The target is a histidine kinase from Azospirillum.

Target sequence: MILMSADNPAGRKLEDLLPQIAGEVEAKTLKIAADPRPVARRVAENNARIVKLLEEAETLQRASLEALASIGPDEGPLGAPRIGSAA

Starting binder sequence: SSSSRKRYFFIFFLDGGFVGILIIKEDGNVYLTVYEGSPKKEPRIVAKYKFPANGEVNLSEEELEELRRLLGNDYEEFIKALKEIVKEKQ

In silico complex, binder last:
């Protein structure tokens, strides 16, 4: 289990992981972008699009965090949830 | 709960190499990091630019000319994309 939750309190926050993953995809892309073969260029182009998609995912996650902040403080993975049945 | 950050990443293929550009909008600024690489050289940073995130591209004429030299025929495509990026809501 990767993400932070009540069942995984030592997990990672999604908004922290997404930019780290995007940075690694960028680094991989820079390593292969010099290869002139069409397949390498296609992978590099796909990777550039993947970075854009990861940015969009981060934007949505941060919007959710703002919405949650509007109803109460973040009490962490072991604290009271702000939404859901146990709220 | 710090300031918002957005990133954009471009790869432009040149004869014999590439130019990569990372754009970050953060803390009221737009940052550009420009990479260049070829089959014979590891990728490296060849330029960095910074300007206020006020909806306009605020690069100097010298900086724009450097980008034109680096990007060649891809310059107009990149500048068009950059103009759209600086207009986007944070």
């Amino acid at each position: 289990m990767i993400l932070m939750s009540a069942d995984n309190p030592a997990g990672r926050k999604l908004e922290d992981l997404l930019p780290q993953i995007a940075g690694e995809v960028e680094a991989k892309t820079l390593k292969i972008a010099a290869d002139p073969r069409p397949v390498a260029r296609r992978v590099a182009e796909n990777n550039a699009r993947i970075v854009k998609l990861l940015e969009e995912a981060e934007t949505l996650q941060r919007a959710s965090l703002e919405a949650l902040a509007s109803i109460g403080p973040d009490e962490g993975p072991l604290g009271a949830p702000r939404i859901g049945s146990a709220a | 709960s710090s300031s918002s950050r957005k990133r954009y990443f471009f790869i432009f293929f040149l004869d014999g190499g590439f130019v990569g550009i990372l754009i970050i909008k953060e803390d009221g600024n737009v940052y550009l990091t420009v990479y260049e690489g070829s089959p014979k050289k590891e990728p490296r940073i060849v330029a960095k630019y910074k300007f206020p995130a006020n909806g306009e591209v605020n690069l100097s004429e010298e900086e724009l000319e450097e980008l034109r030299r680096l990007l060649g025929n891809d310059y107009e495509e990149f500048i068009k994309a950059l103009k759209e990026i600086v207009k986007e809501k944070q």

All structures and binding effects here are computed, not measured, and may be mistaken.

Problem: With the starting binder as the baseline, what does Tyr8 to Arg in its first strand do?

Solution: The design ranks worse. Tyr8 has no stable contact with the target, yet with arginine the binder cannot be placed reliably. The contacts do not explain why.

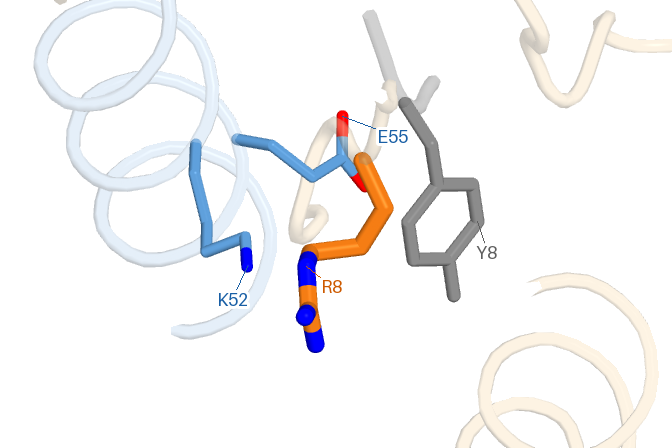
Tyr8 (gray) to Arg (orange), overlaid on the baseline pose, with target Lys52 and Glu55 (blue). These views use one predicted model apiece and draw its polar contacts as dashes; some don't hold up in repeat predictions, and the text doesn't count them.

Problem: How does the binder fare with Phe9 to Glu in the first strand and Leu22 to Arg in the second?

Solution: The pair is predicted to be deleterious, and the binding mode becomes uncertain. Phe9 nestles among target Glu26, Thr29, Leu30, Ala48 and Val51, while Leu22 only grazes Glu26. A carboxylate in that largely nonpolar patch is plausibly costly, though neither substitution is isolated.

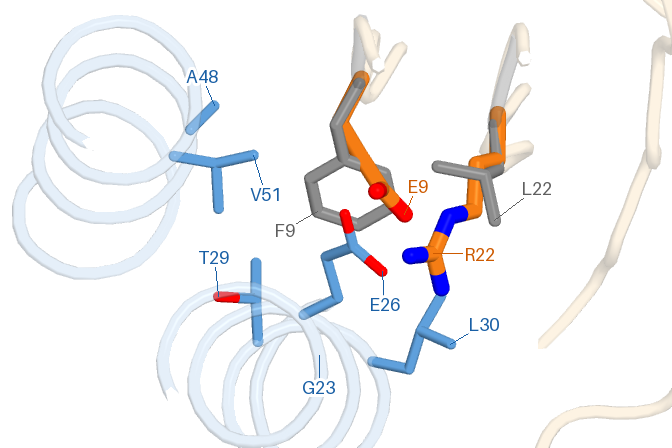
Phe9 to Glu and Leu22 to Arg on the baseline pose, with target Glu26, Leu30 and Val51.

Problem: What follows from Phe18 to Gln in the binder's second strand?

Solution: This is expected to hurt. The ring covers target Leu30, Ala33 and Ala34, whereas the glutamine design finds no dependable placement. A polar amide probably suits this hydrophobic surface poorly.

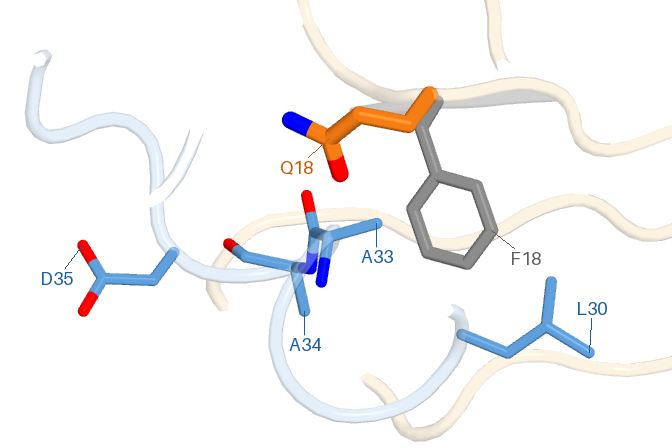
Phe18 to Gln, with target Leu30, Ala33 and Ala34.

Problem: What about Ile11 to Trp in the binder's first strand?

Solution: It is computed to be unfavorable. Ile11 rests against target Thr29 and Ala33, and tryptophan leaves the complex poorly defined. The indole may be too bulky to lie against this helix.

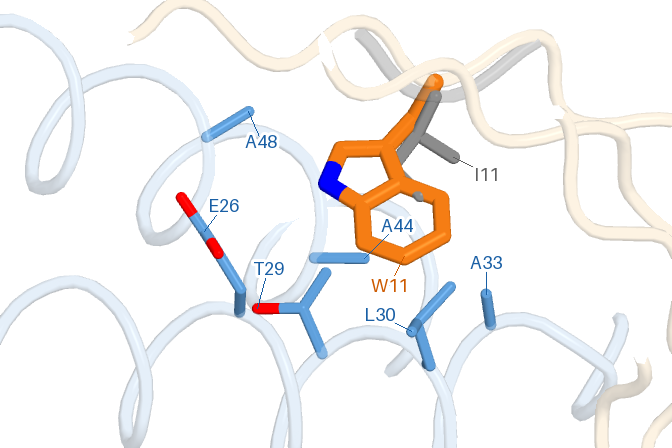
Ile11 to Trp on the baseline pose, with target Thr29, Ala33 and Ala48.

Problem: How do Arg7 to Lys and Phe9 to Tyr, both in the binder's first strand, compare with the baseline?

Solution: Together they rank worse, with no trustworthy placement. Arg7 forms a salt bridge with target Glu26, touches Ala22 and Glu55, and has a backbone hydrogen bond to Glu55. Lysine might reach Glu26 less well, or the tyrosine hydroxyl might crowd the patch around binder position 9.

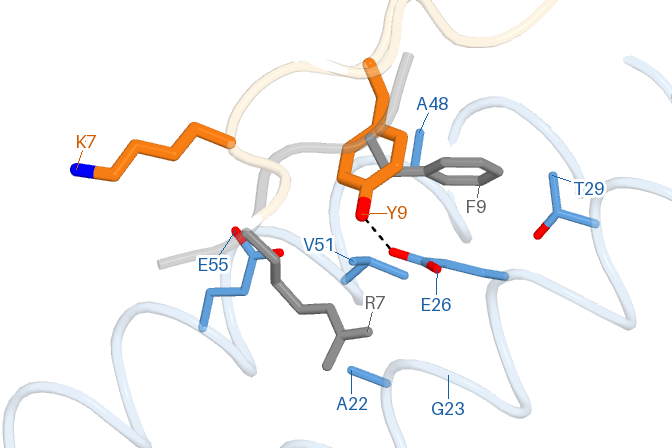
Arg7 to Lys and Phe9 to Tyr, with target Glu26, Ala48, Val51 and Glu55.

Problem: What is the effect of Lys6 to Glu in the binder's first strand?

Solution: It is predicted to be neutral, so Lys6 stays. Lysine leans on target Glu55, while glutamate hardly reaches it. That contact appears to matter little here.

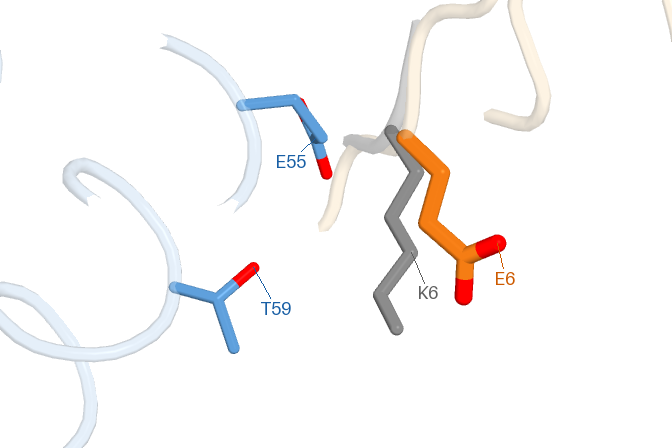
Lys6 to Glu, with target Glu55 and Thr59.

Problem: What happens with Arg5 to Tyr in the binder's opening loop and Phe13 to Tyr in its first strand?

Solution: The design ranks worse, and its position on the target is unclear. Arg5 only brushes target Pro19 and Glu55, while Phe13 sits against target Ala33, Arg41, Ala44 and Glu45. An added hydroxyl may fit poorly there, but either substitution could be responsible.

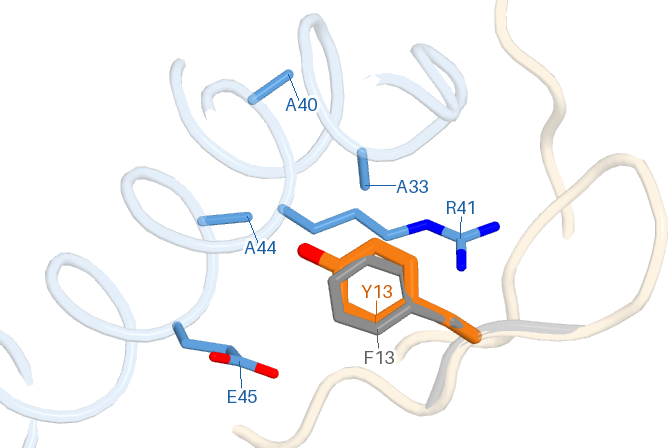
Phe13 to Tyr on the baseline pose, with target Ala33, Arg41, Ala44 and Glu45.

Problem: How does the binder respond to Phe13 to His alone?

Solution: The ranking is about the same, and Phe13 stays. Histidine keeps only the contact with target Arg41, which suggests that the other phenylalanine contacts are dispensable.

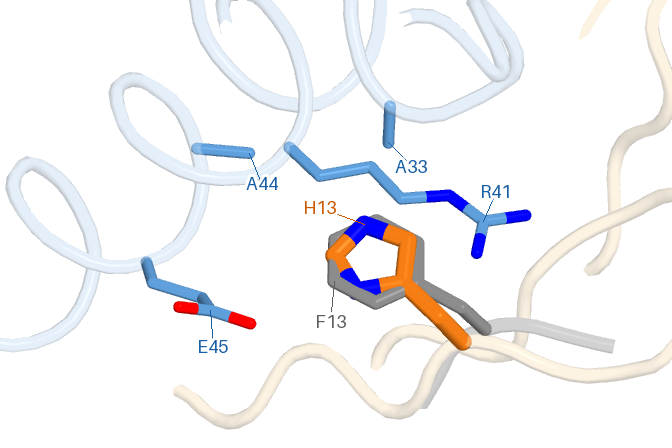
Phe13 to His, with target Ala33, Arg41, Ala44 and Glu45.

Problem: What does Leu22 to Phe do in the binder's second strand?

Solution: It is computed to be neutral and is not kept. Leucine skims target Glu26, whereas the ring lies against both Glu26 and Leu30. More contact need not mean a better design.

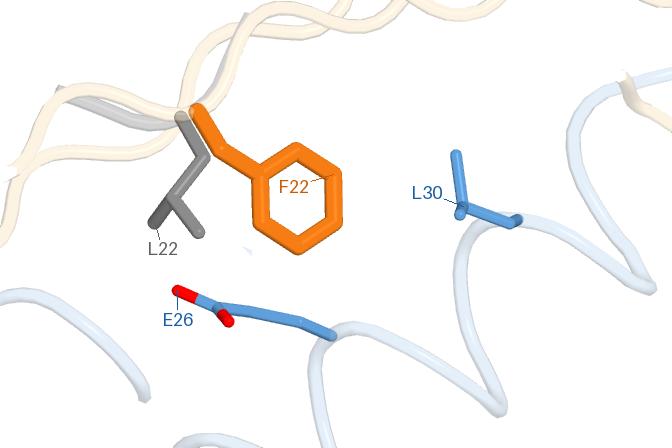
Leu22 to Phe, with target Glu26 and Leu30.

Problem: What if the binder combines Phe13 to Tyr with Leu22 to Trp?

Solution: The combination is expected to hurt, and no reliable complex emerges. Both designs with Tyr13 rank worse, hinting that its hydroxyl is unwelcome near target Arg41 and Ala44. Each has a second substitution, however, and tryptophan could crowd target Glu26.

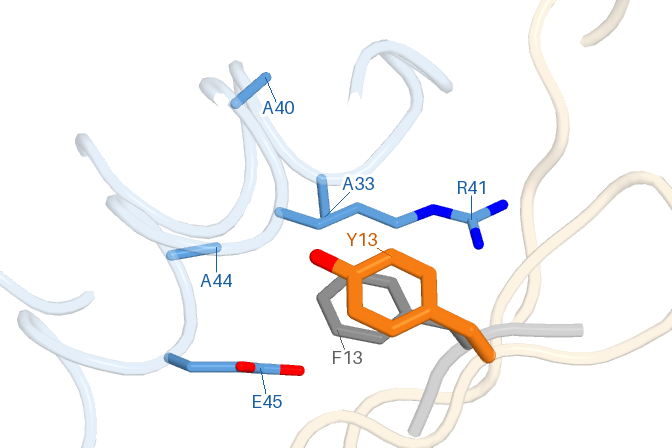
Phe13 to Tyr, with target Ala33, Arg41, Ala44 and Glu45.

Problem: Where does Arg7 to Glu leave the binder?

Solution: It ranks worse, with an uncertain binding mode. Glutamate cannot replace the salt bridge to target Glu26, and probably meets repulsion from both Glu26 and Glu55.

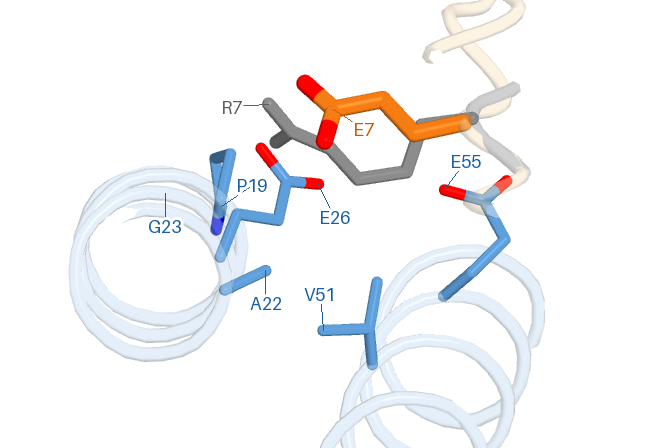
Arg7 to Glu on the baseline pose, with target Ala22, Glu26 and Glu55.

Problem: What comes of pairing Arg7 to His with Leu22 to Thr in the binder?

Solution: This design ranks better and becomes the baseline. His7 trades the salt bridge for a hydrogen bond to target Glu26, retaining the Ala22 contact and the backbone bond to Glu55. Thr22 also meets Glu26 and hydrogen bonds to it, while binder Ile11 loses target Thr29. Compact donors may suit this carboxylate, though neither substitution can be credited alone.

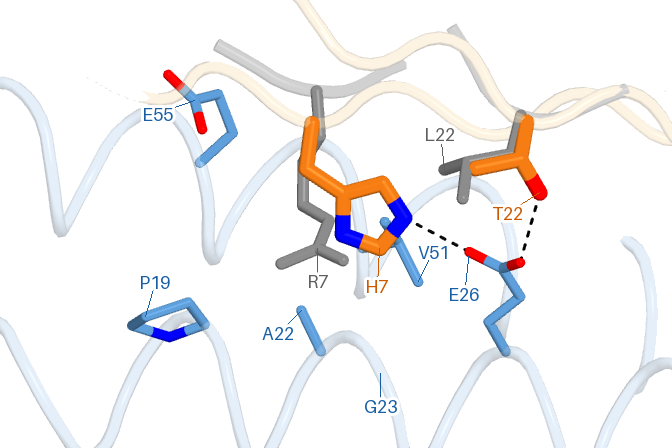
Arg7 to His and Leu22 to Thr, with target Ala22, Glu26 and Glu55.

Problem: How does Phe9 to Met in the binder's first strand fare?

Solution: It is predicted to be beneficial and is carried forward. Methionine touches the same target residues, Glu26, Thr29, Leu30, Ala48 and Val51, so its flexibility may allow an easier fit. Binder Ser3 and Ser4 now reach target Arg62, and Arg5 settles against target Pro19, although Thr22 loses its hydrogen bond.

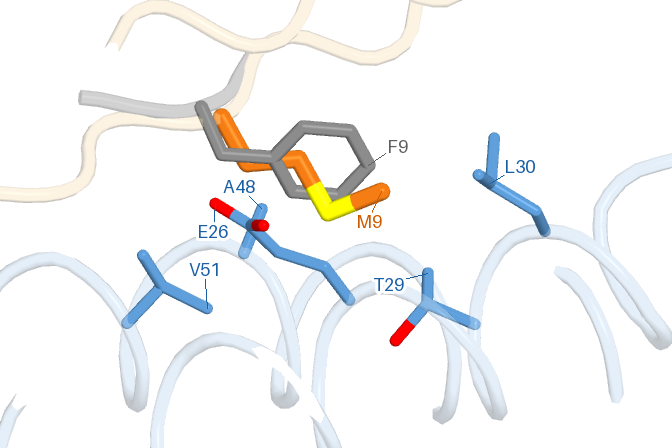
Phe9 to Met, with target Glu26, Thr29, Leu30, Ala48 and Val51.

Problem: What is the effect of Pro39 to Asp in a binder loop?

Solution: The substitution is computed to be unfavorable and is dropped. Proline lightly touches target Ala34 and Pro36, and aspartate only Ala34. Binder Arg5 loses its backbone bond to target Glu58, and Ile11 loses target Ala33. The rigid proline may help hold the wider interface in position.

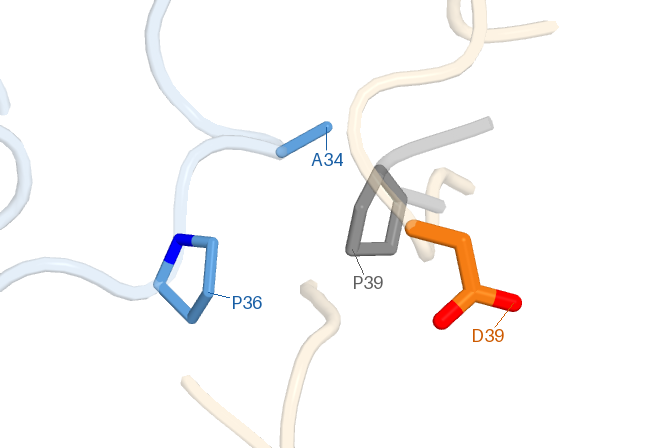
Pro39 to Asp, with target Ala34 and Pro36.

Problem: What about Arg5 to Lys in the binder's opening loop?

Solution: This is expected to help, and it joins the baseline. Both residues contact target Pro19 and make a backbone hydrogen bond to Glu58, so local contacts do not explain the gain. It may arise elsewhere, as binder Ser2 now hydrogen bonds to target Asp16 and Tyr8 rests against target Lys52.

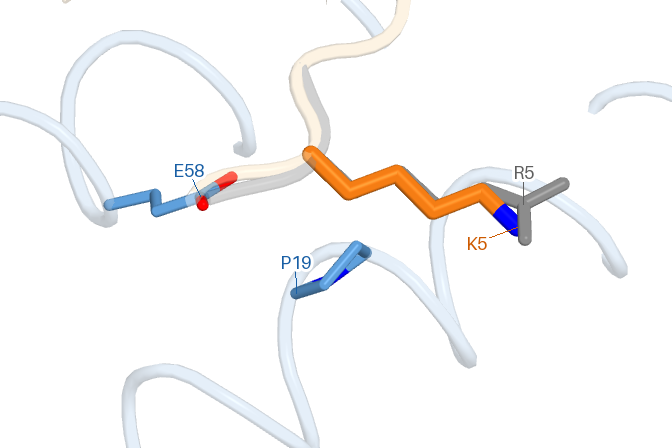
Arg5 to Lys, with target Pro19 and Glu58.

Problem: How does the binder rank with Lys5 to Leu and Phe18 to Leu?

Solution: It ranks far worse, cannot be placed with confidence, and is set aside. Leu5 removes a positive charge near target Glu58, and Leu18 offers less surface to target Leu30, Ala33 and Ala34. Either could contribute, and the second would fit the earlier Gln18 result.

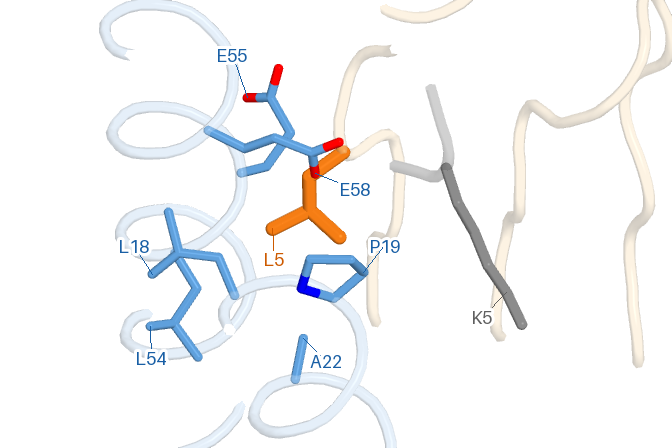
Lys5 to Leu on the baseline pose, with target Pro19, Glu55 and Glu58.

Problem: What happens when the binder takes Tyr8 to Arg together with the loop substitution Gly16 to Asp?

Solution: The pair is computed to be favorable and is kept. In the baseline, Tyr8 contacts target Lys52 and hydrogen bonds to Glu55. Arg8 retains only Lys52, despite their like charges, and position 16 has no lasting contact before or after. Binder Phe13 and Pro39 gain contact with target Ala44 and Ala34, respectively, while binder Lys6 and Glu88 lose salt bridges to target Glu55 and Lys52. These changes offer no clear explanation. Since Arg8 alone ranks worse in the starting binder, Asp16 or the intervening substitutions may matter.

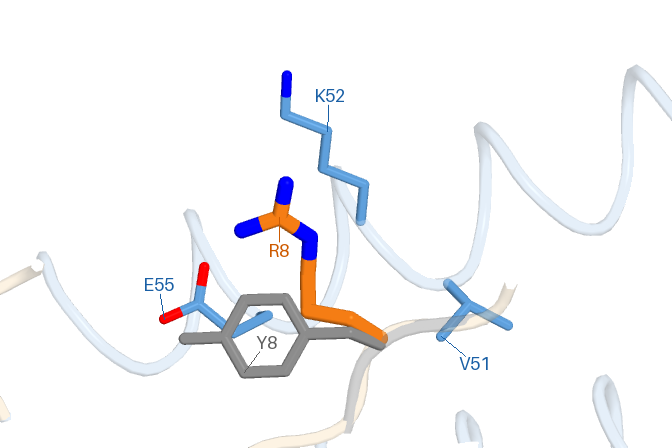
Tyr8 to Arg, with target Val51, Lys52 and Glu55.

Problem: What does Gly20 to Ala do in the binder's second strand?

Solution: It is predicted to be neutral, so Gly20 stays. The methyl adds a faint contact with target Leu30. Binder Ile11 shifts from target Thr29 and Ala33 to Ala44, and His7 loses a hydrogen bond to the backbone of target Pro19, so gains and losses may cancel.

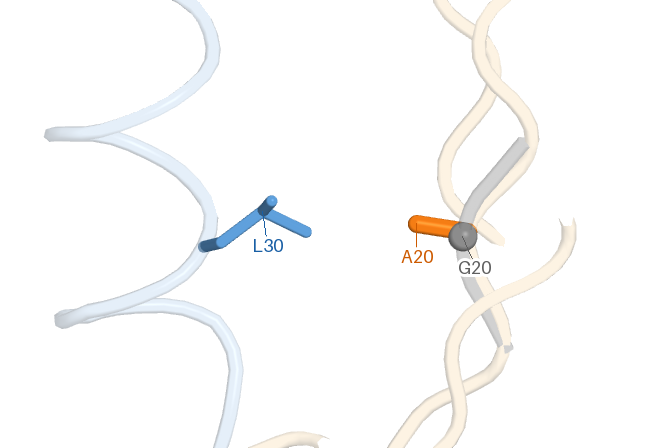
Gly20 to Ala, with target Leu30.

The best design overall carries Arg5 to Lys, Arg7 to His, Tyr8 to Arg, Phe9 to Met, Gly16 to Asp and Leu22 to Thr. It ranks far better than the start, and its interface is confidently predicted.

Final binder sequence: SSSSKKHRMFIFFLDDGFVGITIIKEDGNVYLTVYEGSPKKEPRIVAKYKFPANGEVNLSEEELEELRRLLGNDYEEFIKALKEIVKEKQ

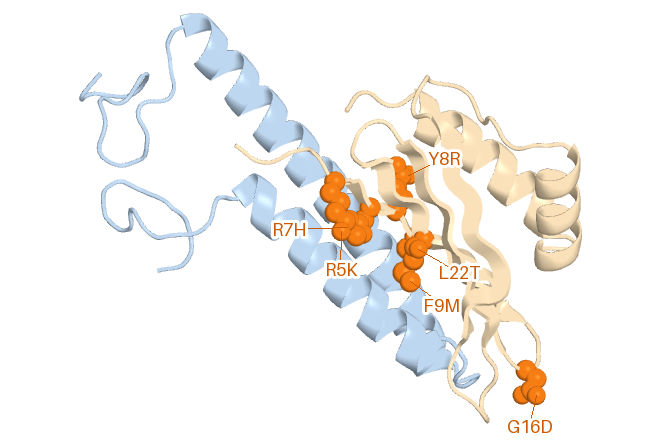
The final complex, with the target pale blue, the binder pale orange and the substituted side chains as orange spheres.

Against this target, the predictions favor a hydrophobic strand face: flexible Met9 among target Leu30, Ala48 and Val51, moderately sized Ile11 against Thr29 and Ala33, and aromatic Phe18 over Leu30, Ala33 and Ala34. Binder position 13 accepts phenylalanine or histidine beside target Arg41. Around target Glu26, they favor His7 paired with Thr22, and in the binder's loops, Lys5 near target Glu58 and Pro39 near target Ala34. Arg8 is supported only alongside Asp16 in the later baseline.

They disfavor acidic residues at binder positions 7 and 39, tryptophan at 11 and glutamine at 18. Glutamate or tyrosine at 9, tyrosine at 13 and leucine at 5 or 18 also look risky, though that evidence comes only from paired substitutions.